# Designing a minibinder for a bS18 acetyltransferase

The target is [ribosomal protein bS18]-alanine N-acetyltransferase from Actinobacillus delphinicola.

Target sequence: MLEIRELKEEDMEQIFSIEEKAHLVPWSLGILKNSQGKNYCNLLLKDDENPVGFAICQKVLDEATLLNIAIDPVAQQHGNGTFLLNALLKRLKDEGIVTVWLEVRVTNEKAIHLYKKLQFEEKGKRKNYYPLPDGGREDAFVMARDLTS

Starting binder: MKYRGEATEFKSEDFETRVPVSEDGRNVIFYLRRLEDGKEVSEKVVVSNFDELLEKALKEFEKMVEELGGEPTEEDLKAFLRDVVRAYHPPQ

Backbone model:
């Protein structure tokens, strides 16, 4: 059974394992721990009692930025990303957020498909935004979801 | 001092922003450039966390726009703050 709760300091080491597996250039544990506070909306996704995903989202004024979302690779392709992102969007809307922003690697077709399904729209492009493991870089799409409708 | 990488560029109709952030996240420079004539101002802040950065960014943005001689819109402020958010949190 999927459950969502607030991501807390005690969860950071477990989600670091997911971070390392899910992202090309993972955040350090230190950056994960520093990405929390009163202006964040951070969620942990559990399947039964097992952490399988998380989201880190930062709020400024009436906007939010989805900074990091990850599903453990073993739990992917089961609708877990959709479940987590829908819960995040509902909580942000309930808090008065009117627009959610994100960046996504132009090559990340699965994530782009998920975001479009959840009504994020492409708003622009940031050149050479994302690092690659080999020292190169790739572009990002900038996407936004309007929550006022 | 080492920085995490290039700050993200923000563009509104009137302004362009760069926001370098040090590797430890404690030193941040706001660059604000007026697109009309290329005039640029900058302010350096030292912060302990993102909440403090946000407080200083709000204060310094108003000061920098006044120095450039412009009138900021709410959309200019929001676009600036989006770049501050993205610069502080490295891409993955």
């Amino acid at each position: 059974m999927l459950e969502i709760r607030e991501l807390k300091e005690e969860d950071m080491e477990q989600i670091f394992s997911i971070e390392e597996k899910a992202h090309l250039v993972p955040w350090s544990l230190g950056i994960l721990k520093n990405s929390q506070g009163k202006n964040y909306c951070n969620l942990l996704l559990k399947d039964d009692e097992n952490p399988v995903g998380f989201a880190i989202c930062q709020k400024v004024l009436d906007e939010a930025t989805l900074l990091n979302i990850a599903i453990d690779p073993v739990a992917q392709q089961h609708g877990n990303g959709t479940f987590l992102l829908n819960a995040l969007l509902k909580r942000l809307k309930d808090e008065g957020i009117v627009t959610v922003w994100l960046e996504v690697r132009v090559t990340n077709e699965k994530a782009i498909h998920l975001y479009k399904k959840l009504q994020f729209e492409e708003k622009g492009k940031r050149k050479n935004y994302y690092p690659l493991p080999d020292g190169g870089r790739e572009d990002a799409f900038v996407m936004a979801r309007d929550l006022t409708s | 001092m080492k920085y995490r990488g290039e700050a993200t560029e923000f563009k509104s109709e009137d302004f362009e922003t760069r926001v370098p952030v040090s590797e430890d996240g404690r030193n941040v420079i706001f660059y604000l450039r007026r697109l009309e004539d290329g005039k640029e101002v900058s302010e350096k802040v030292v912060v302990s966390n993102f909440d403090e950065l946000l407080e200083k960014a709000l204060k310094e943005f108003e000061k920098m726009v006044e120095e450039l001689g412009g009138e900021p819109t709410e959309e200019d402020l929001k676009a600036f703050l989006r770049d501050v958010v993205r610069a502080y949190h490295p891409p993955q």

All structures and effects of swaps described here are computed predictions, not measurements.

## D51V, R82Y, Q92D

What happens when the binder takes valine in helix 1, tyrosine in helix 2 and aspartate at its tail's end?

Result: The swaps are predicted to destabilize the complex greatly. In the parent, D51 hydrogen-bonds to target N39, R82 forms a salt bridge with target E63, and Q92 sits against target H23, W27 and N68. The design cannot be placed reliably, so the cause stays uncertain.

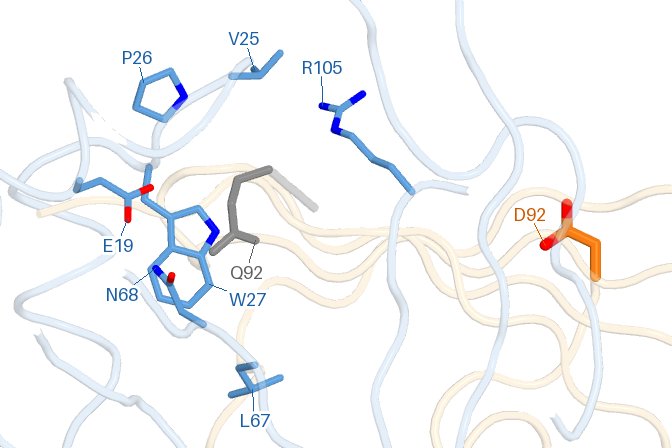
Q92D laid onto the parent's pose near target W27 and N68, with the old side chain gray, the new orange and target residues blue. The close-ups each come from a single predicted structure, whose polar contacts are dashed; the text counts only contacts that most of the models share.

## F10W, D83E, Q92N

How do conservative swaps in strand 1, helix 2 and the tail fare?

Result: This design is expected to be a stronger binder and becomes the parent. W10 reaches target V142, whereas F10 had no lasting contact. E83 keeps the salt bridge to target R126, and N92 adds a hydrogen bond to target E19. Either new contact could contribute.

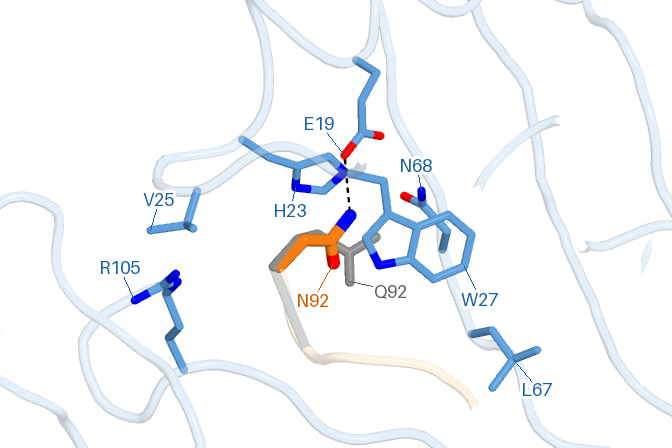
Q92N among target E19, H23, W27 and N68.

## K78L, R82K, H89N

What if helix 2 takes leucine and lysine, and the tail's histidine becomes asparagine?

Result: A much weaker binder is predicted, with no dependable pose. The parent's K78 and R82 pair with target D62 and E63, while its H89 ring rests on target W27, Y40 and L67. Removing a charge and a ring plausibly disturbs both patches.

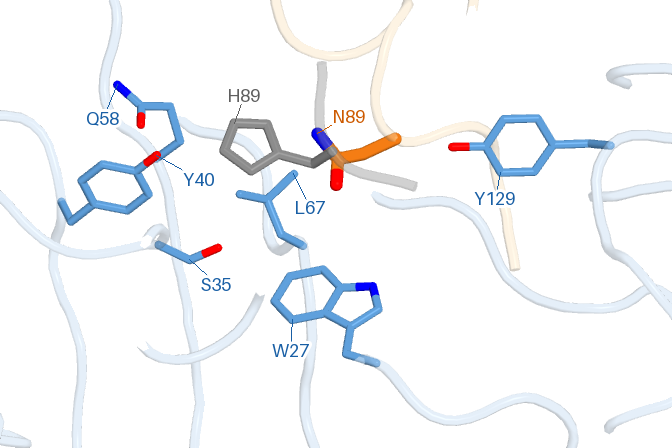
H89N laid onto the parent's pose near target W27, Y40 and L67.

## R82L, P90V, P91A

What follows from replacing both tail prolines along with R82?

Result: The complex is predicted to be far less stable, and the binder sits differently. L82 still touches target W101 but cannot form a salt bridge. V90 loses target W27 and I31, and A91 loses target Y129, Y130 and P131. The rigid prolines may help shape the tail.

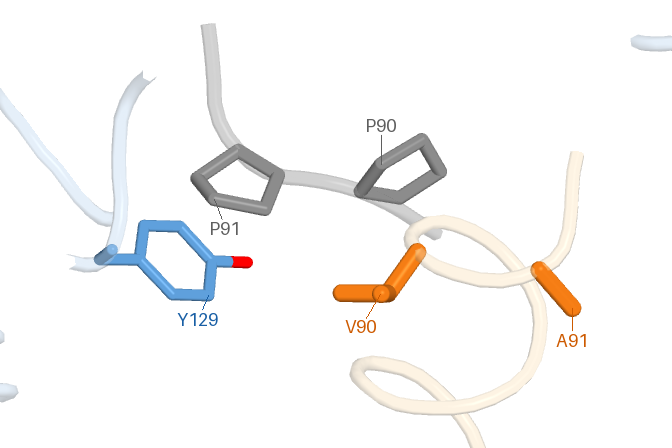
P91A and P90V near target Y129, with the parent laid onto the new pose.

## E6Y, D51N, L54Y

How does the binder respond to a loop tyrosine and two swaps in helix 1?

Result: Predicted binding is essentially unchanged, and the parent stays. Y54 lies against target V60 as leucine did. N51 gives up the hydrogen bond to target N39 and only grazes K38 beside it, while Y6 brushes target R137.

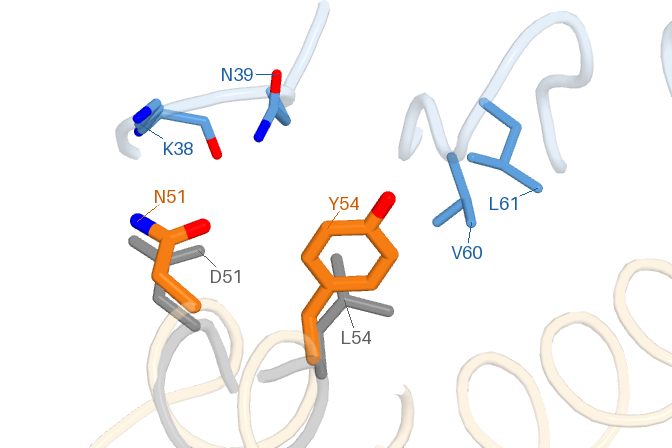
L54Y and D51N beside target K38, N39 and V60.

## E23D, T73S, N92Q

What if two loop residues shrink and the final glutamine returns?

Result: The design is expected to bind about as well as the parent, which is retained. Binder positions 23 and 73 make no lasting contact either way. Q92 trades the hydrogen bond to target E19 for bonds to the target backbone at V25 and L67, apparently an even exchange.

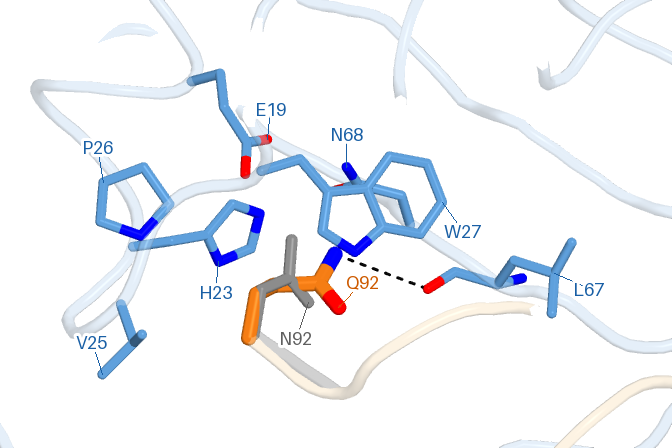
N92Q near target E19, V25 and L67.

## E6R, W10Y, R86Q

What comes of a loop arginine, a smaller strand aromatic and a glutamine in helix 2?

Result: Together they are predicted to destabilize the complex. Y10 no longer reaches target V142, and Q86 turns the salt bridge with target E103 into a hydrogen bond. Either loss could matter; R6 does not engage the target.

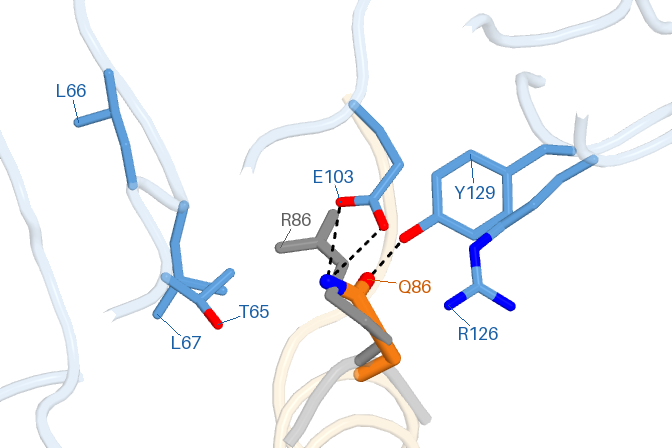
R86Q near target T65, E103 and Y129.

## E6S, K78S, R82A

What happens when three charged side chains become small and neutral?

Result: Expected binding is far weaker. S78 loses the salt bridge to target D62, A82 leaves target E63 and W101, and position 6 remains uninvolved. This acidic patch seems to suit long, positive side chains.

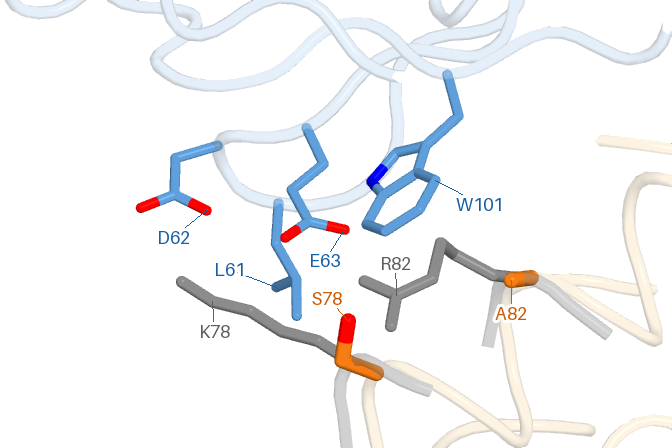
K78S and R82A opposite target D62, E63 and W101.

## E6S, H89T, N92Q

How does the same loop serine fare alongside two tail swaps?

Result: Predicted stability holds level, so the parent stays. T89 keeps target W27 but loses its neighbours Y40 and L67. Q92 hydrogen-bonds to target W27 and the L67 backbone, and binder F50 gains target N39 and V60, which may compensate.

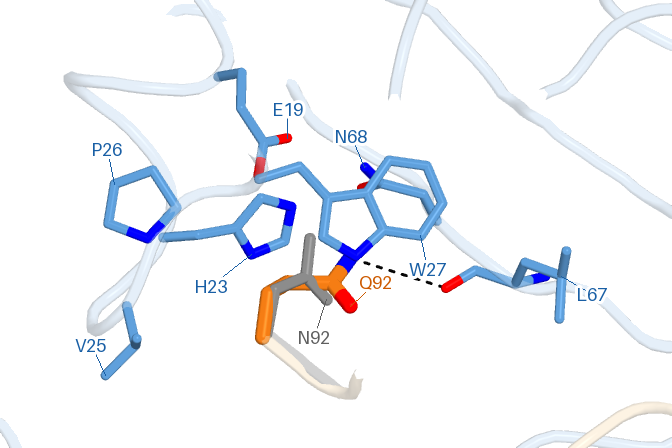
N92Q beside target W27, L67 and N68.

## K78W, V85A, P90Q

What if helix 2 takes tryptophan and alanine while a tail proline becomes glutamine?

Result: A large destabilization is predicted. W78 spreads across target V60 through E63 but forfeits the salt bridge. A85 loses target T65 and scarcely reaches target Q58, while Q90 preserves proline's contacts. The broader packing apparently cannot offset what is removed.

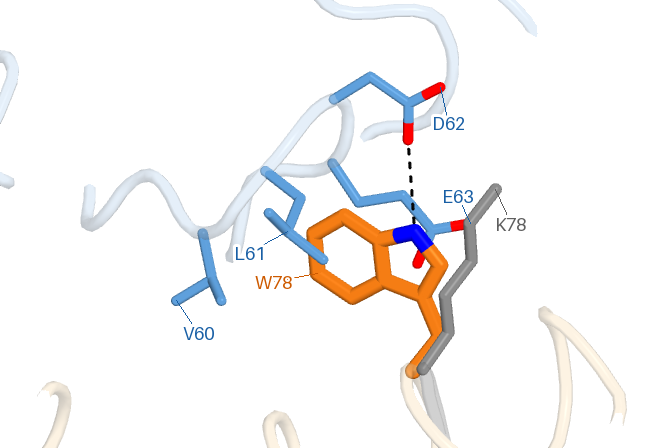
K78W against target V60, L61, D62 and E63.

## L81Y, R86V, N92E

What do tyrosine and valine in helix 2 do together with a terminal glutamate?

Result: This is expected to be a much weaker binder. The pose shifts: Y81 exchanges target L61 for Q58, V86 loses target E103, and E92 leaves target E19, H23 and N68 to pair with R105. Binder W10 and F50 also lose their earlier contacts, so blame is hard to assign.

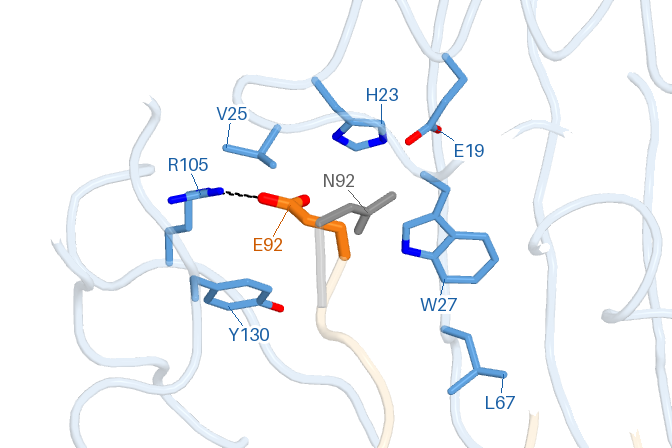
N92E near target W27, R105 and Y130.

## G5A, E6I, E9D

What is the effect of three swaps near the binder's N-terminus?

Result: They are predicted to destabilize the complex. D9 loses only a glancing touch on target R126, and positions 5 and 6 stay out of contact. Elsewhere, binder W10, D51 and L54 lose their partners, suggesting an indirect effect that local contacts do not explain.

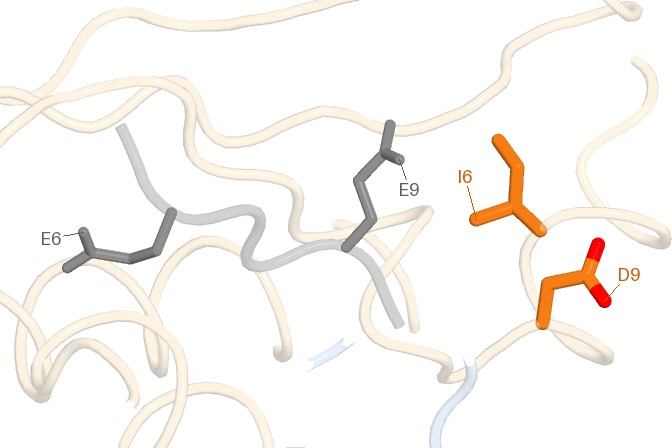
E6I and E9D, with the parent laid onto the new pose and no target residue close enough to draw.

## L81R, E83Q, N92M

How do arginine and glutamine in helix 2 combine with a terminal methionine?

Result: Weaker binding is expected. R81 puts a charge against nonpolar target V60 and L61, and Q83 reduces the salt bridge with target R126 to a hydrogen bond. M92 stays against target H23 and W27 but loses the hydrogen bonds to target E19 and N68. Each is a plausible cost.

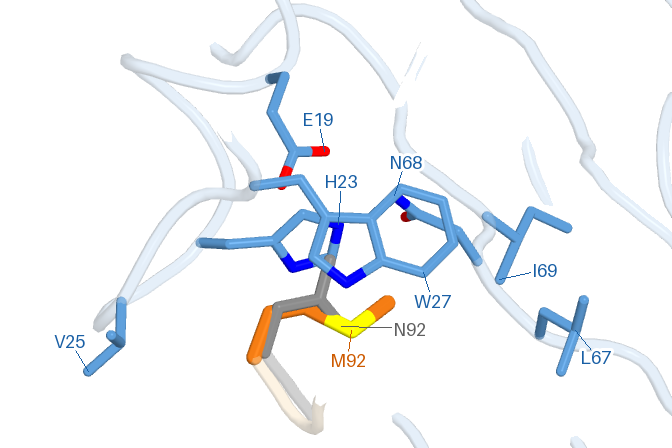
N92M among target E19, H23, W27 and N68.

## E9D, F50I, E83Y

What if the strand acid shortens, helix 1 loses a ring and helix 2 gains one?

Result: The predicted complex is less stable. I50 adds contact with target Y40, but Y83 and D9 both lose target R126. Binder W10, L54 and V85 lose packing too, so the deficit may be spread widely.

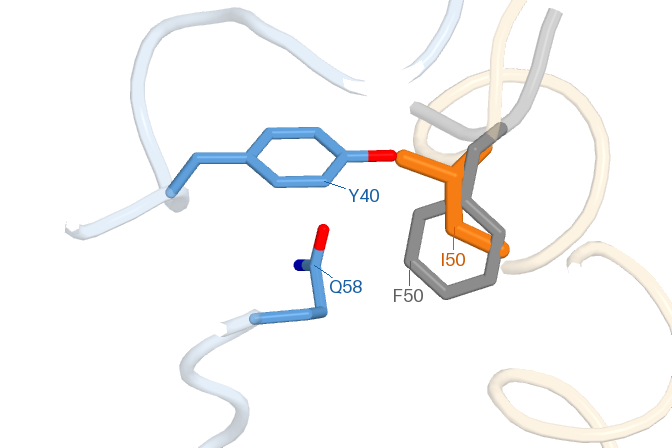
F50I beside target Y40 and Q58.

## V85H, P90Y, P91G

What follows when histidine enters helix 2 and the tail prolines become tyrosine and glycine?

Result: The swaps are predicted to destabilize the complex severely. H85 hydrogen-bonds to target Q58 and T65, but Y90 moves from target W27 and I31 to Y129 and Y130, and G91 disengages. Binder H89 and N92 also lose hydrogen bonds, consistent with a rearranged tail.

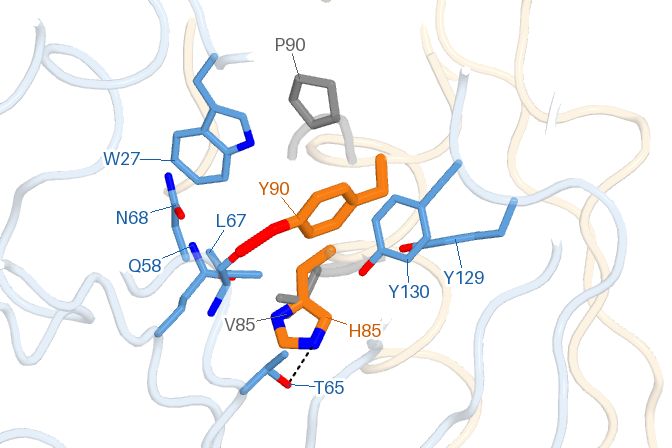
P90Y and V85H near target Q58, T65, Y129 and Y130.

## E6Q, E83W, N92F

How do aromatics in helix 2 and the tail fare with a loop glutamine?

Result: A far weaker binder is expected. W83 loses the salt bridge to target R126. F92 retains target W27 and R105, but its ring cannot replace the hydrogen bonds to target E19 and N68. Both losses may contribute, while Q6 remains out of contact.

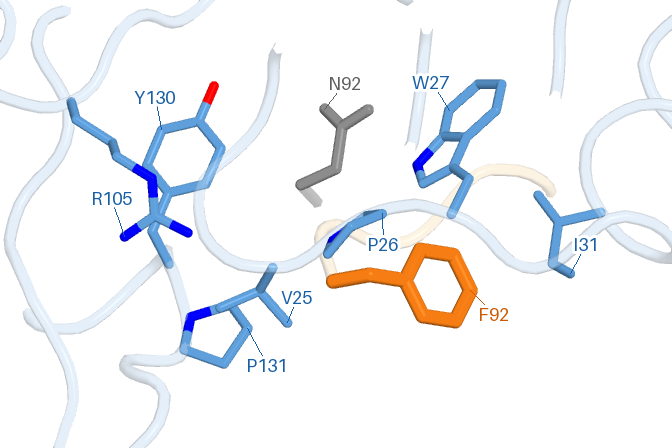
N92F near target W27, R105 and Y130.

## F50L, R86V, N92Y

What about leucine in helix 1, valine in helix 2 and a terminal tyrosine?

Result: The combination is predicted to stabilize the complex and is carried forward. L50 keeps target Q58 and adds Y40. V86 rests on target E103 and Y129, while binder R82 leaves target E63 to take over the E103 salt bridge. Y92 loses asparagine's hydrogen bonds to target E19 and N68, but nestles against target H23, W27 and N68 and bonds to the target backbone at V25 and L67. R86V also appeared in a design predicted to be much weaker, so its companions probably matter.

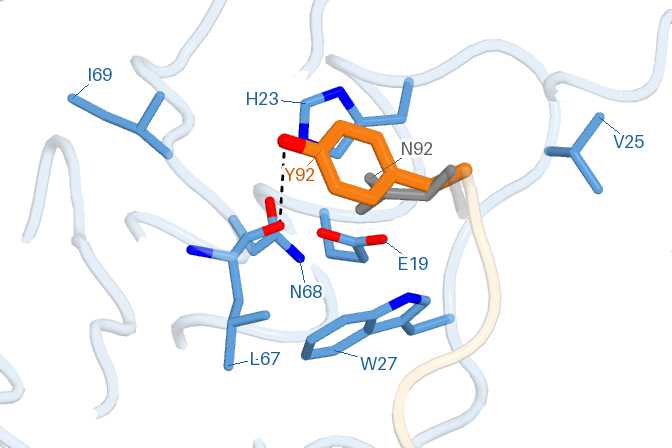
N92Y among target H23, V25, W27, L67 and N68.

## What this target wants

The best design carries F10W, F50L, D83E, R86V and Q92Y relative to the start, and is expected to be a stronger binder.

Final binder: MKYRGEATEWKSEDFETRVPVSEDGRNVIFYLRRLEDGKEVSEKVVVSNLDELLEKALKEFEKMVEELGGEPTEEDLKAFLREVVVAYHPPY

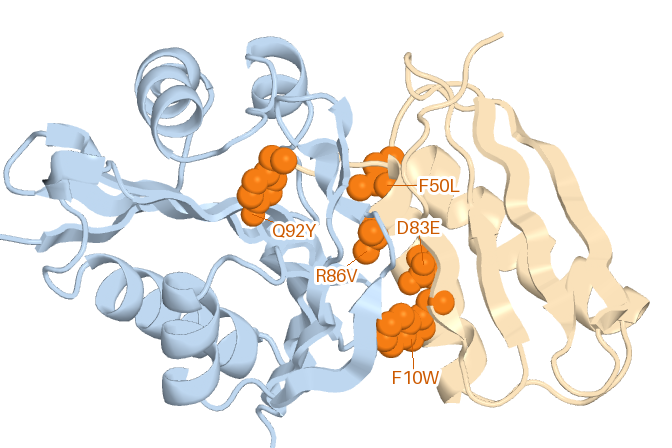
The final complex, with the target pale blue, the binder pale orange and side chains that differ from the start as orange spheres.

No swap was tried alone, so these preferences are inferences. Along binder helix 2, the predictions favor complementary charges: K78 for target D62, R82 for target E63 or E103, and an acid at 83 for target R126. They favor nonpolar L54, L77 and L81 over target V60 and L61, and V85 against target Q58. Binder position 86 can be valine, perhaps only when R82 takes over its salt bridge.

In the tail, the predictions favor P90 against target W27 and I31, and P91 against target Y129 through P131. Binder H89 meets target W27 and Y40, though threonine is tolerated in one design. Position 92 suits an uncharged side chain that can both pack and hydrogen-bond: tyrosine, asparagine or glutamine. Elsewhere, the favored design sets W10 on target V142 and L50 on target Y40 and Q58.

The predictions disfavor designs that remove the charges at binder positions 78, 82 or 83, replace the tail prolines, or end in an acidic or purely nonpolar side chain.